The target is a DUF3090 family protein from an Actinomycetes bacterium: MGRRQRQVRYEVVDPDRFIVGTVGAPGERAFYVQAKKDRQVFSVAIEKDQVRAIVSRLEIIIAGVKRANPFELLEPMPIDDEALDSPVDSLFVTGAISISWDDQMKIVNFEFYEATSQEGQDDTEVLALSISLGSAQSFVNRSKAVVNAGRLPCPFCSIPIDPRGHLCPRANGYKR

The starting binder is a 71-residue minibinder: NSRSLDENFEEALEEHKDEMSDEDIKSIRKAFEKVKAMMLRQPGKGKFRITFNFTDKDGNEKSLTIEIEFQ

A model of the two together, with the target as the first chain:
């Protein structure tokens, strides 16, 4: 029923970097998703629960594709543990998120929809991305680490536990 | 070059203006200015694609795609 609705769509195909990250002090962190292509960085603001929802959906997609294509090689992307690219200028605050698998093209499609703040708003923005299954797996791995890092301070040094390597605890809960 | 980007945008817009309301034109111009500002703050060259989806006076769905290139 979108008569007279207007949509601005930003498209990033196969970004060089597609990550979630945070800005701010522990306990006050703001979450952002960034996609980088050819030195251009696109950011959208997102909430922690939305990050968890993306991870859950991607895990379902990845598991389903692996079951349907058990002999297909999945080359993981290198681990990306670097901070968000600066400056963090979000296009919009994210509302609805659509994630789907295109089996013909072998890509995962994302659409991040602008959160509407007014009833009857007829202008919307969308950030659309397409990525490989390997990049989707890397996004999942990083997102789990980012979501968990700010909640588990080390009992000896009070620094948030880095799930990739912290000498103080036995960290088996972040990776296999 | 900012002037060249503005000229390319206006040329593309002119080709489609007779299908667009004043509100449509205002909306795509706002999006263009946002992207231009973002690109000017970021170092390097690149190419952007913006697709503007709207409904014309007859109820037909239309799309306008603008490519923005920094050298």
């Amino acid at each position: 029923m979108g008569r007279r609705q207007r949509q601005v769509r930003y498209e990033v195909v196969d970004p060089d970097r597609f990550i979630v990250g945070t800005v701010g002090a522990p306990g006050e962190r703001a979450f952002y998703v960034q996609a980088k292509k050819d030195r251009q960085v696109f950011s959208v603001a997102i909430e922690k629960d939305q990050v968890r929802a993306i991870v859950s959906r991607l895990e379902i997609i990845i598991a389903g594709v692996k079951r349907a294509n058990p002999f297909e090689l999945l080359e993981p992307m290198p681990i990306d543990d670097e901070a968000l690219d600066s400056p963090v200028d979000s296009l919009f605050v994210t509302g609805a998120i659509s994630i789907s698998w295109d089996d013909q093209m072998k890509i995962v499609n994302f659409e991040f929809y602008e959160a509407t703040s007014q009833e009857g708003q007829d202008d919307t923005e969308v950030l659309a991305l397409s990525i490989s299954l390997g990049s989707a797996q890397s996004f999942v791995n990083r997102s789990k680490a980012v979501v968990n890092a700010g909640r588990l301070p080390c009992p000896f040094c009070s620094i948030p536990i880095d799930p990739r390597g912290h000498l103080c605890p036995r960290a088996n809960g972040y990776k296999r | 070059n900012s002037r060249s980007l503005d000229e390319n945008f206006e040329e593309a817009l002119e080709e489609h203006k007779d299908e667009m309301s004043d509100e449509d034109i205002k909306s795509i111009r706002k999006a263009f200015e946002k992207v231009k500002a973002m690109m000017l703050r970021q170092p390097g060259k690149g190419k952007f694609r913006i697709t503007f989806n709207f409904t014309d006076k007859d109820g037909n769905e239309k799309s306008l795609t603008i490519e923005i290139e920094f050298q």

The site includes a target strand running from Q5 to V12, a stretch from K37 to F42, a loop carrying D89 and L91, and the acidic D123 and E125. The binder pairs its first strand with the target's Q7 and R9 and lays its second helix across the neighboring side chains.

All structures and binding effects here are computed predictions, not experimental findings. Each trial makes replacements in the template, the best binder so far, and is judged against it.

Problem 1. Make a call on Q42A, in the second helix: keep, cut, or indifferent?

Solution. Indifferent; predicted binding is flat. Glutamine packs on target V41 and hydrogen-bonds to its backbone. Alanine gives this up but makes a backbone hydrogen bond to target Q40, while binder M38 gains packing on target F42, which may compensate. The template stays.

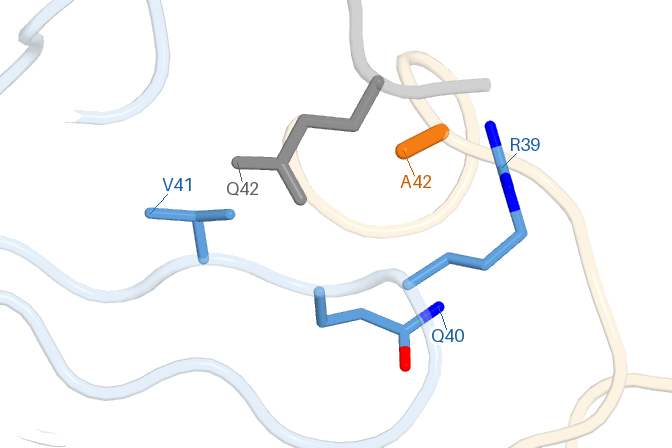
Q42A near target R39, Q40 and V41, with the old side chain gray, the new one orange and target residues blue. Each close-up shows one of several predicted models, with close polar atoms joined by dashes; the text counts only contacts that most of the models share.

Problem 2. After S27T, in the second helix, does binding go down?

Solution. No, it is predicted to go up instead. Serine and threonine both only graze target R6, V8 and D123, so local contacts do not explain the gain. Elsewhere, binder R49 forms a backbone pairing with target E11. S27T enters the template.

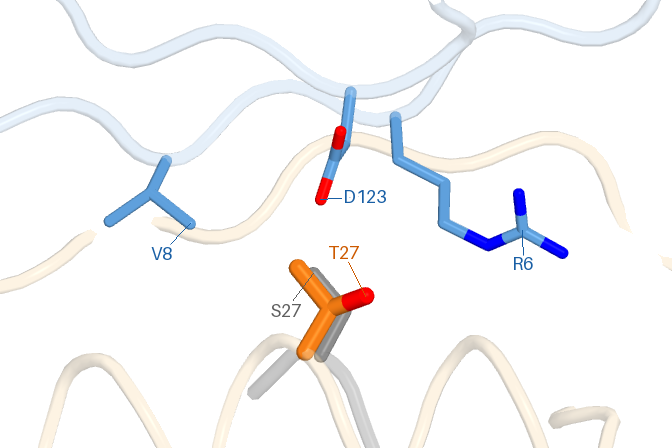
S27T beside target R6, V8 and D123.

Problem 3. Consider A31R/Q42S, both in the second helix. Does the pair raise, lower, or preserve binding?

Solution. It lowers predicted binding. Arginine keeps alanine's packing on target V8 and adds salt bridges to target D123 and E125. Serine loses glutamine's hold on target V41, and binder F48 leaves target Y10. Either replacement could be responsible, but new salt bridges evidently do not guarantee a gain. Both are dropped.

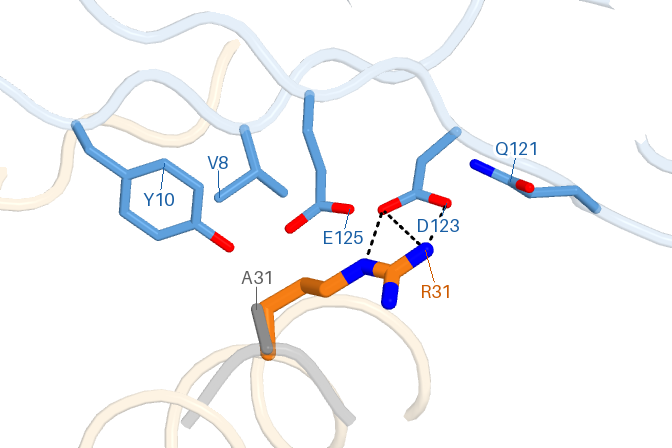
A31R among target V8, Y10, D123 and E125.

Problem 4. E23D/F52E alters the second helix and first strand: keep, cut, or indifferent?

Solution. Cut; modelled binding worsens greatly. D23 still packs on target R6 and adds a salt bridge to it. F52 packs on target R6 and V8, whereas glutamate scarcely reaches them. Putting a charge in place of a packed aromatic ring is the likelier culprit, though the pair is not separated.

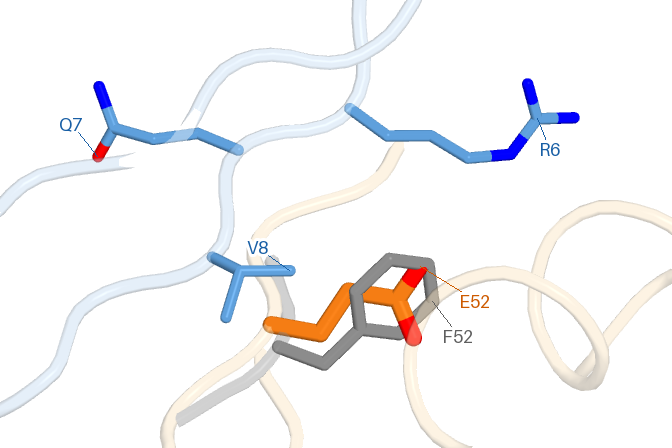
F52E beside target R6, Q7 and V8.

Problem 5. Does V35I, in the second helix, weaken binding?

Solution. No, predicted binding stays level. Valine and isoleucine both pack on target Y10. Either branched, nonpolar side chain seems to suit that ring, and the template keeps valine.

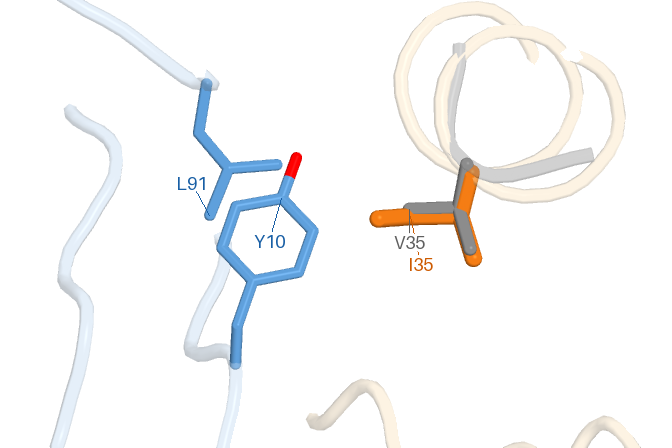
V35I with target Y10 and L91.

Problem 6. Consider P43G, in the loop after the second helix. Does it raise, lower, or preserve binding?

Solution. It raises computed binding. Proline only brushes target R39 and Q40, and glycine has no stable contact. However, binder K45 gains a backbone hydrogen bond to target Q40, while binder R49 loses its pairing with target E11. Removing proline's constraint may let the loop settle better. P43G joins the template.

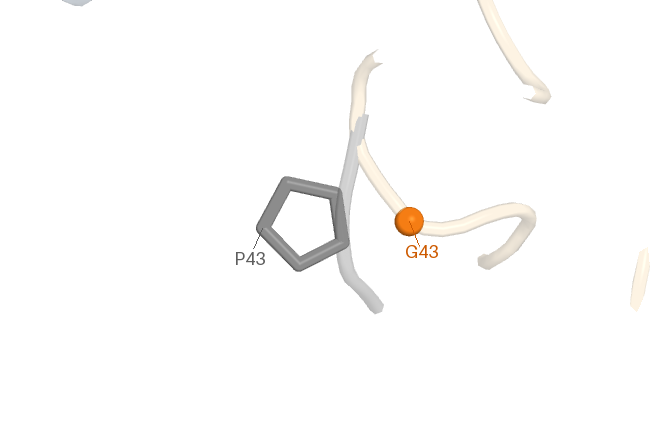
P43G, with no target residue close enough to be drawn.

Problem 7. Make a call on E19D/S21Q, in the first helix and the following loop: keep, cut, or indifferent?

Solution. Indifferent; expected binding is flat. Neither acid at position 19 holds on to the target. Q21 hydrogen-bonds to target R6, which serine hardly reaches, and binder T55 gains a bond to the backbone of target Q5. Such bonds may do little more than replace bonds to water. The template is unchanged.

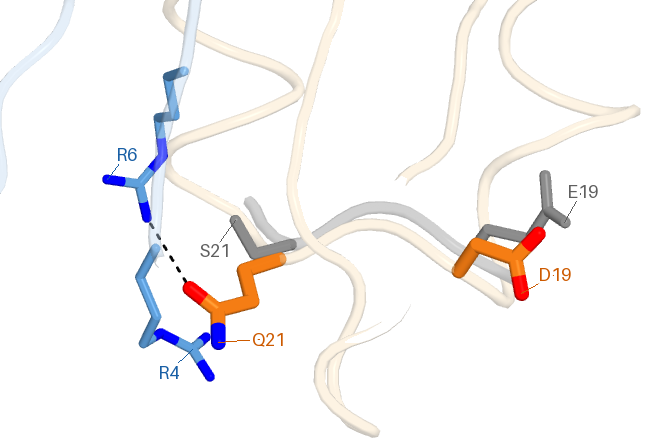
E19D/S21Q with target R4 and R6.

Problem 8. With T51W, in the first strand, does binding go down?

Solution. Yes, it is predicted to go down. Tryptophan keeps threonine's backbone pairing with target R9, adds packing on target R9 and E11, and hydrogen-bonds to the latter. These contacts do not explain the loss, although threonine's strong preference for strands might. T51 stays.

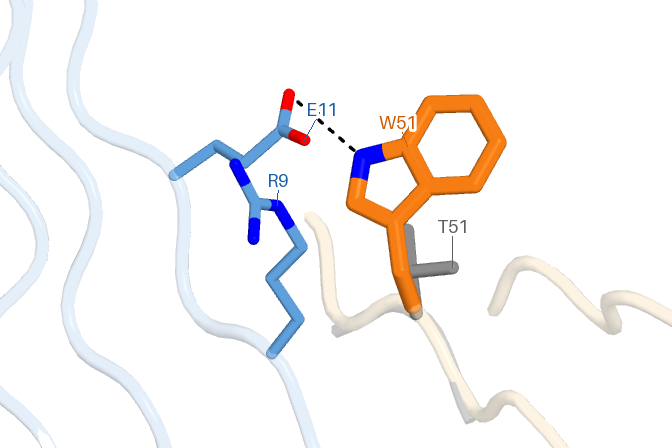
T51W against target R9 and E11.

Problem 9. Consider F48I, in the first strand. Does it raise, lower, or preserve binding?

Solution. It preserves predicted binding. Phenylalanine packs on target Y10 and F42, and isoleucine on target Q40 and F42. Nonpolar contact with target F42 apparently needs no ring. The template is left as it is.

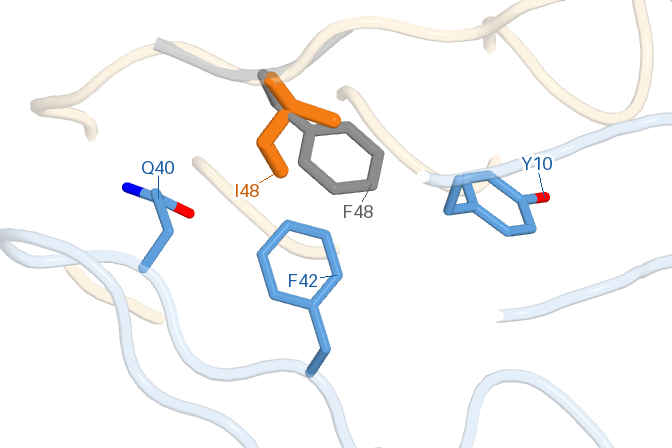
F48I among target Y10, Q40 and F42.

Problem 10. K45P/F48I combines a loop replacement with the preceding one: keep, cut, or indifferent?

Solution. Keep; modelled binding improves. Lysine places a positive charge near target R39. Proline removes it, packs on target D38 and R39, and forms backbone-to-backbone hydrogen bonds with target R39 and Q40. I48 retains packing on target Y10 and F42, and binder M39 gains contacts with target Q40 and F42.

Since F48I alone is neutral, the gain probably comes from K45P, alone or in concert with it, perhaps by easing repulsion and fixing the loop's shape. Both enter the template.

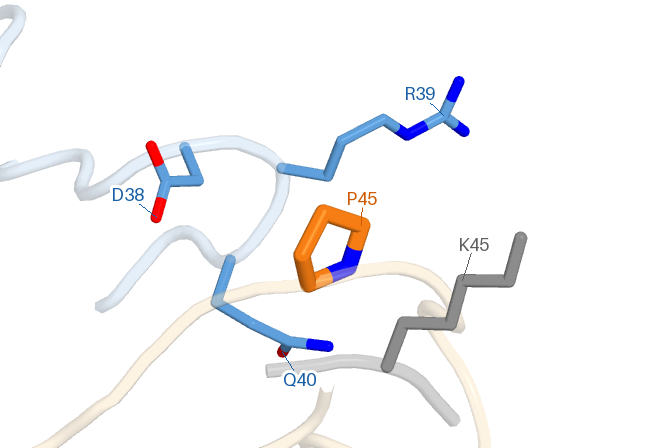
K45P beside target D38, R39 and Q40.

Problem 11. After N53D, in the first strand, does binding fall?

Solution. No, computed binding stays level. Aspartate keeps the backbone pairing with target Q7 but loses asparagine's side-chain hydrogen bond to it. Binder D24 and T55 also lose their bonds at target R4 and Q5, suggesting that this end of the site is forgiving. N53 remains.

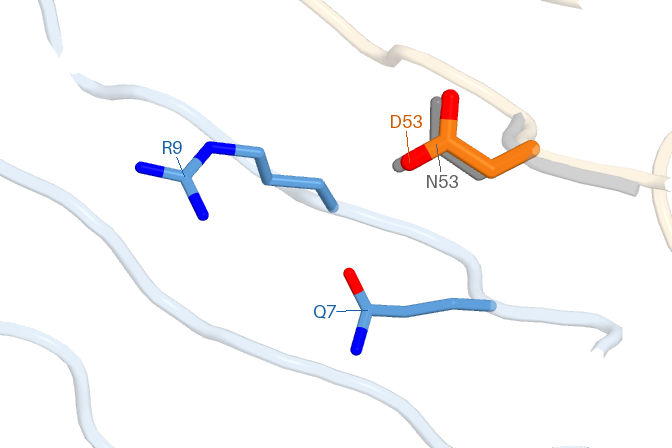
N53D with target Q7 and R9.

Problem 12. Consider M39H/Q42M, both in the second helix. Does the pair raise, lower, or preserve binding?

Solution. It lowers predicted binding sharply. M39 packs on target Q40 and F42 and makes a backbone hydrogen bond to the former, while histidine merely skims target Q40. M42 still packs on target V41 but bonds to target R39 instead. Because position 42 tolerated alanine earlier, the lost methionine packing is the stronger suspect, though it is not tested alone. Neither is kept.

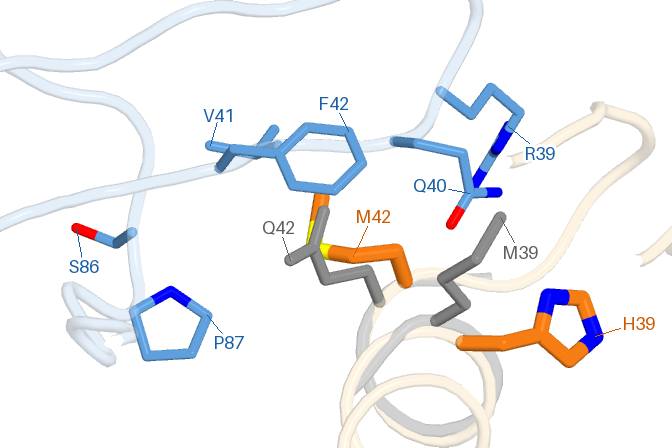
M39H/Q42M near target R39, Q40, V41 and F42.

Problem 13. Make a call on F54H, in the first strand: keep, cut, or indifferent?

Solution. Indifferent; predicted binding is flat. Both rings lie at the margin, just brushing target Q5, so there is little packing to lose. Binder T55 loses its backbone pairing with target Q5 at no evident cost. The template keeps F54.

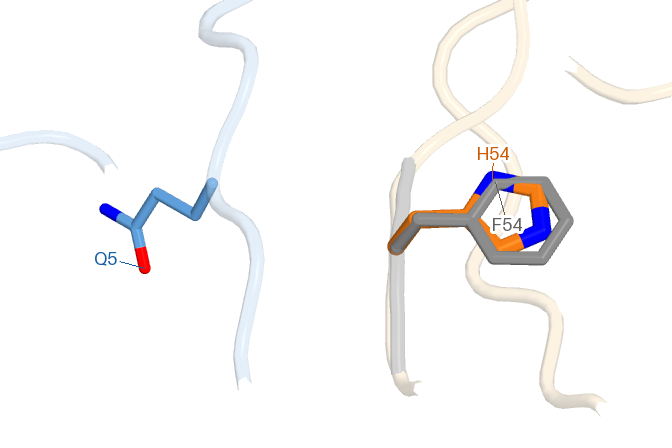
F54H near target Q5.

Problem 14. Does T27D/Q42P, both in the second helix, reduce binding?

Solution. Yes, predicted binding drops steeply. In the template, T27 packs on target R6 and Q42 holds target V41. The variant has no reliably modelled placement, so its contacts cannot be read. Proline may disrupt the helix, or aspartate may be repelled by target D123, but the trial cannot assign blame. Both are discarded.

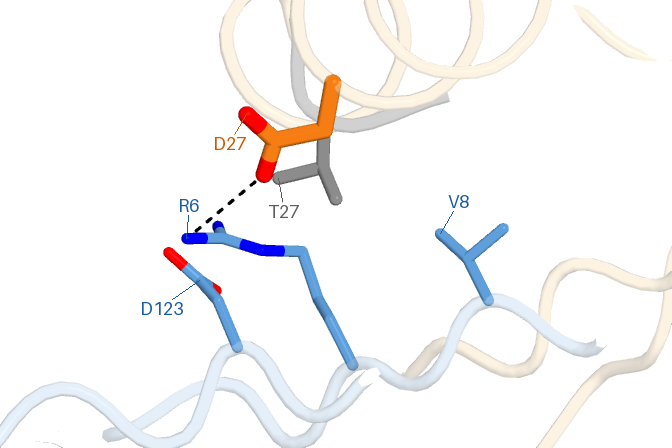
T27D with target R6, V8 and D123.

Problem 15. Consider K34F, in the second helix. Does it raise, lower, or preserve binding?

Solution. It preserves modelled binding. Lysine forms a salt bridge with target E125 and a hydrogen bond to the backbone of target L91. Phenylalanine instead packs on that leucine, seemingly an even trade of polar for nonpolar contact. K34 stays.

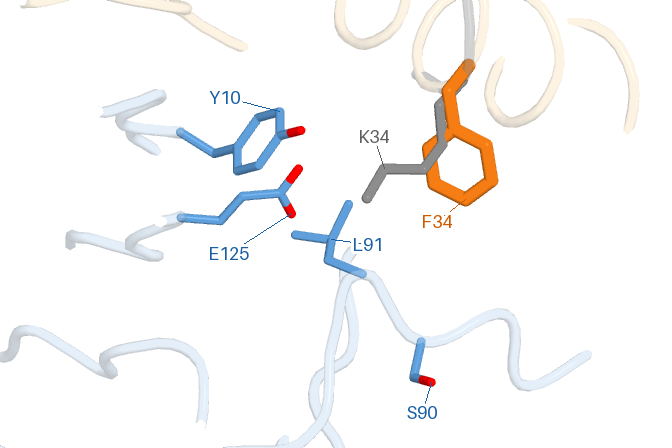
K34F among target Y10, S90, L91 and E125.

Problem 16. I48Y alters the first strand: keep, cut, or indifferent?

Solution. Cut; predicted binding worsens greatly. Tyrosine shifts from isoleucine's partners, target Y10 and F42, to target Q40 and F42. Binder M39 also loses its packing on target F42 and its bond to target Q40. Isoleucine made the same shift harmlessly in trial 9, and phenylalanine fit that earlier template, so the likely problem is tyrosine's hydroxyl, whose polarity and added length may unsettle this nonpolar cluster.

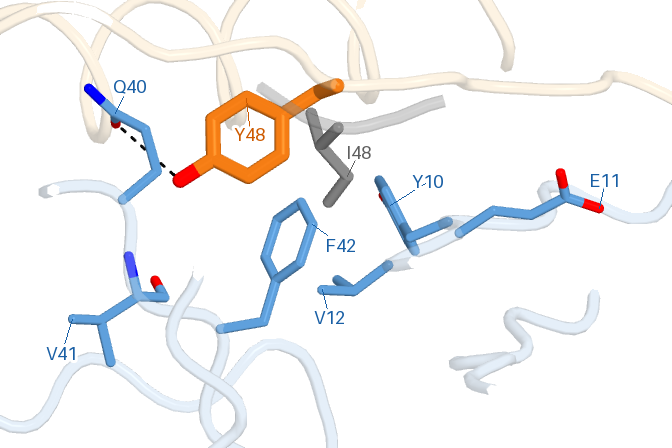
I48Y among target Y10, V12, Q40 and F42.

Problem 17. After G43Q, in the loop following the second helix, does binding go down?

Solution. No, it is expected to stay level. Glycine's backbone hydrogen bond to target Q40 gives way to a glancing contact, while binder Q42 gains packing on that residue. The earlier gain at position 43 may therefore owe more to removing proline than to adding glycine. G43 remains.

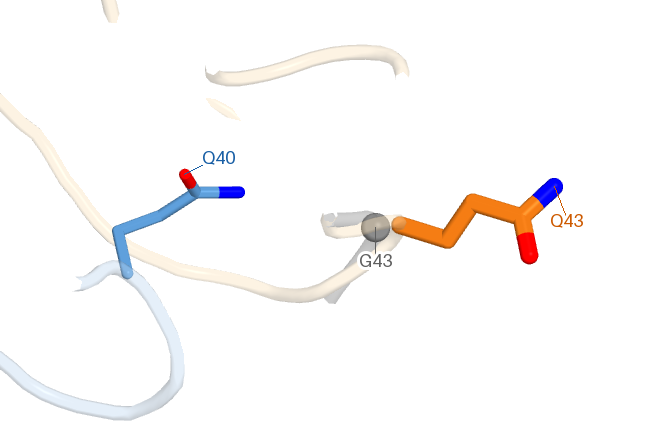
G43Q beside target Q40.

Problem 18. Consider M38L, in the second helix. Does it raise, lower, or preserve binding?

Solution. It preserves predicted binding. Methionine packs on target D89 and L91, and leucine on target D89 and F42. One nonpolar partner appears to stand in for another, and the template keeps M38.

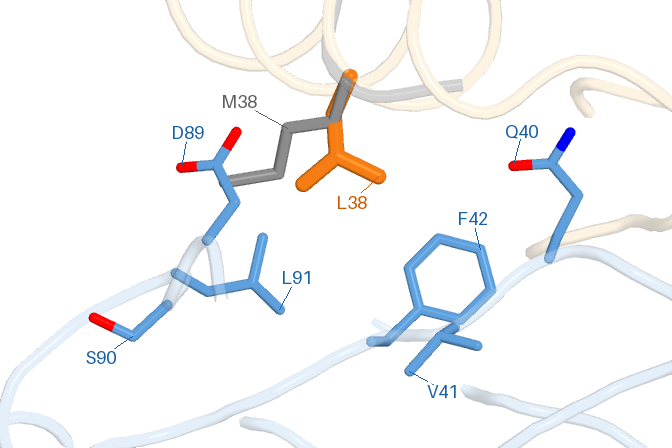
M38L among target F42, D89 and L91.

The best design carries S27T/P43G/K45P/F48I and is predicted, with a confidently modelled interface, to bind far better than the start: NSRSLDENFEEALEEHKDEMSDEDIKTIRKAFEKVKAMMLRQGGPGKIRITFNFTDKDGNEKSLTIEIEFQ

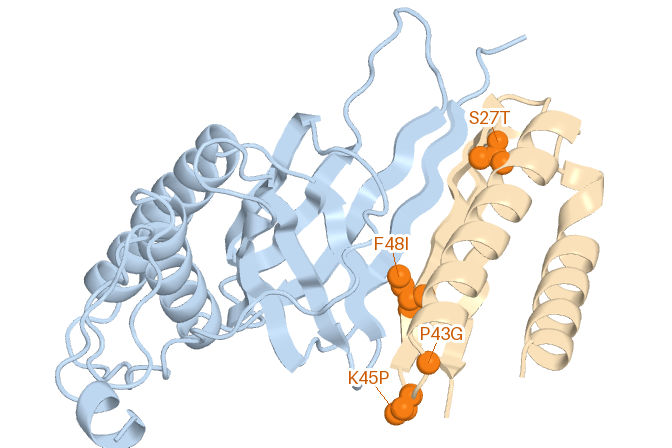
The final complex, with the target pale blue, the binder pale orange and side chains that differ from the start as orange spheres.

For this target, the predictions favor a binder strand that pairs with the target backbone from Q5 to E11, beside nonpolar side chains covering target V8, Y10 and F42. In the binder, that means alanine at 31, valine or isoleucine at 35, methionine or leucine at 38, methionine at 39, isoleucine or phenylalanine at 48, isoleucine at 50 and phenylalanine at 52. The support for 31, 39 and 52 comes from paired replacements, and position 50 is untested.

The predictions also favor threonine at binder position 27 and a loop that meets target R39 and Q40 through its backbone, with glycine or glutamine at 43 and proline at 45. Binder positions 19, 21, 34, 53 and 54 tolerate the replacements tried.

They argue against tyrosine at binder position 48, tryptophan at 51 and proline at 43, and, less directly, against a positive charge beside target R39, an acid at binder position 52 or proline within the helix. Extra salt bridges and side-chain hydrogen bonds bring no predicted gain in these trials, so preserving the nonpolar packing and the fit of the loop comes first.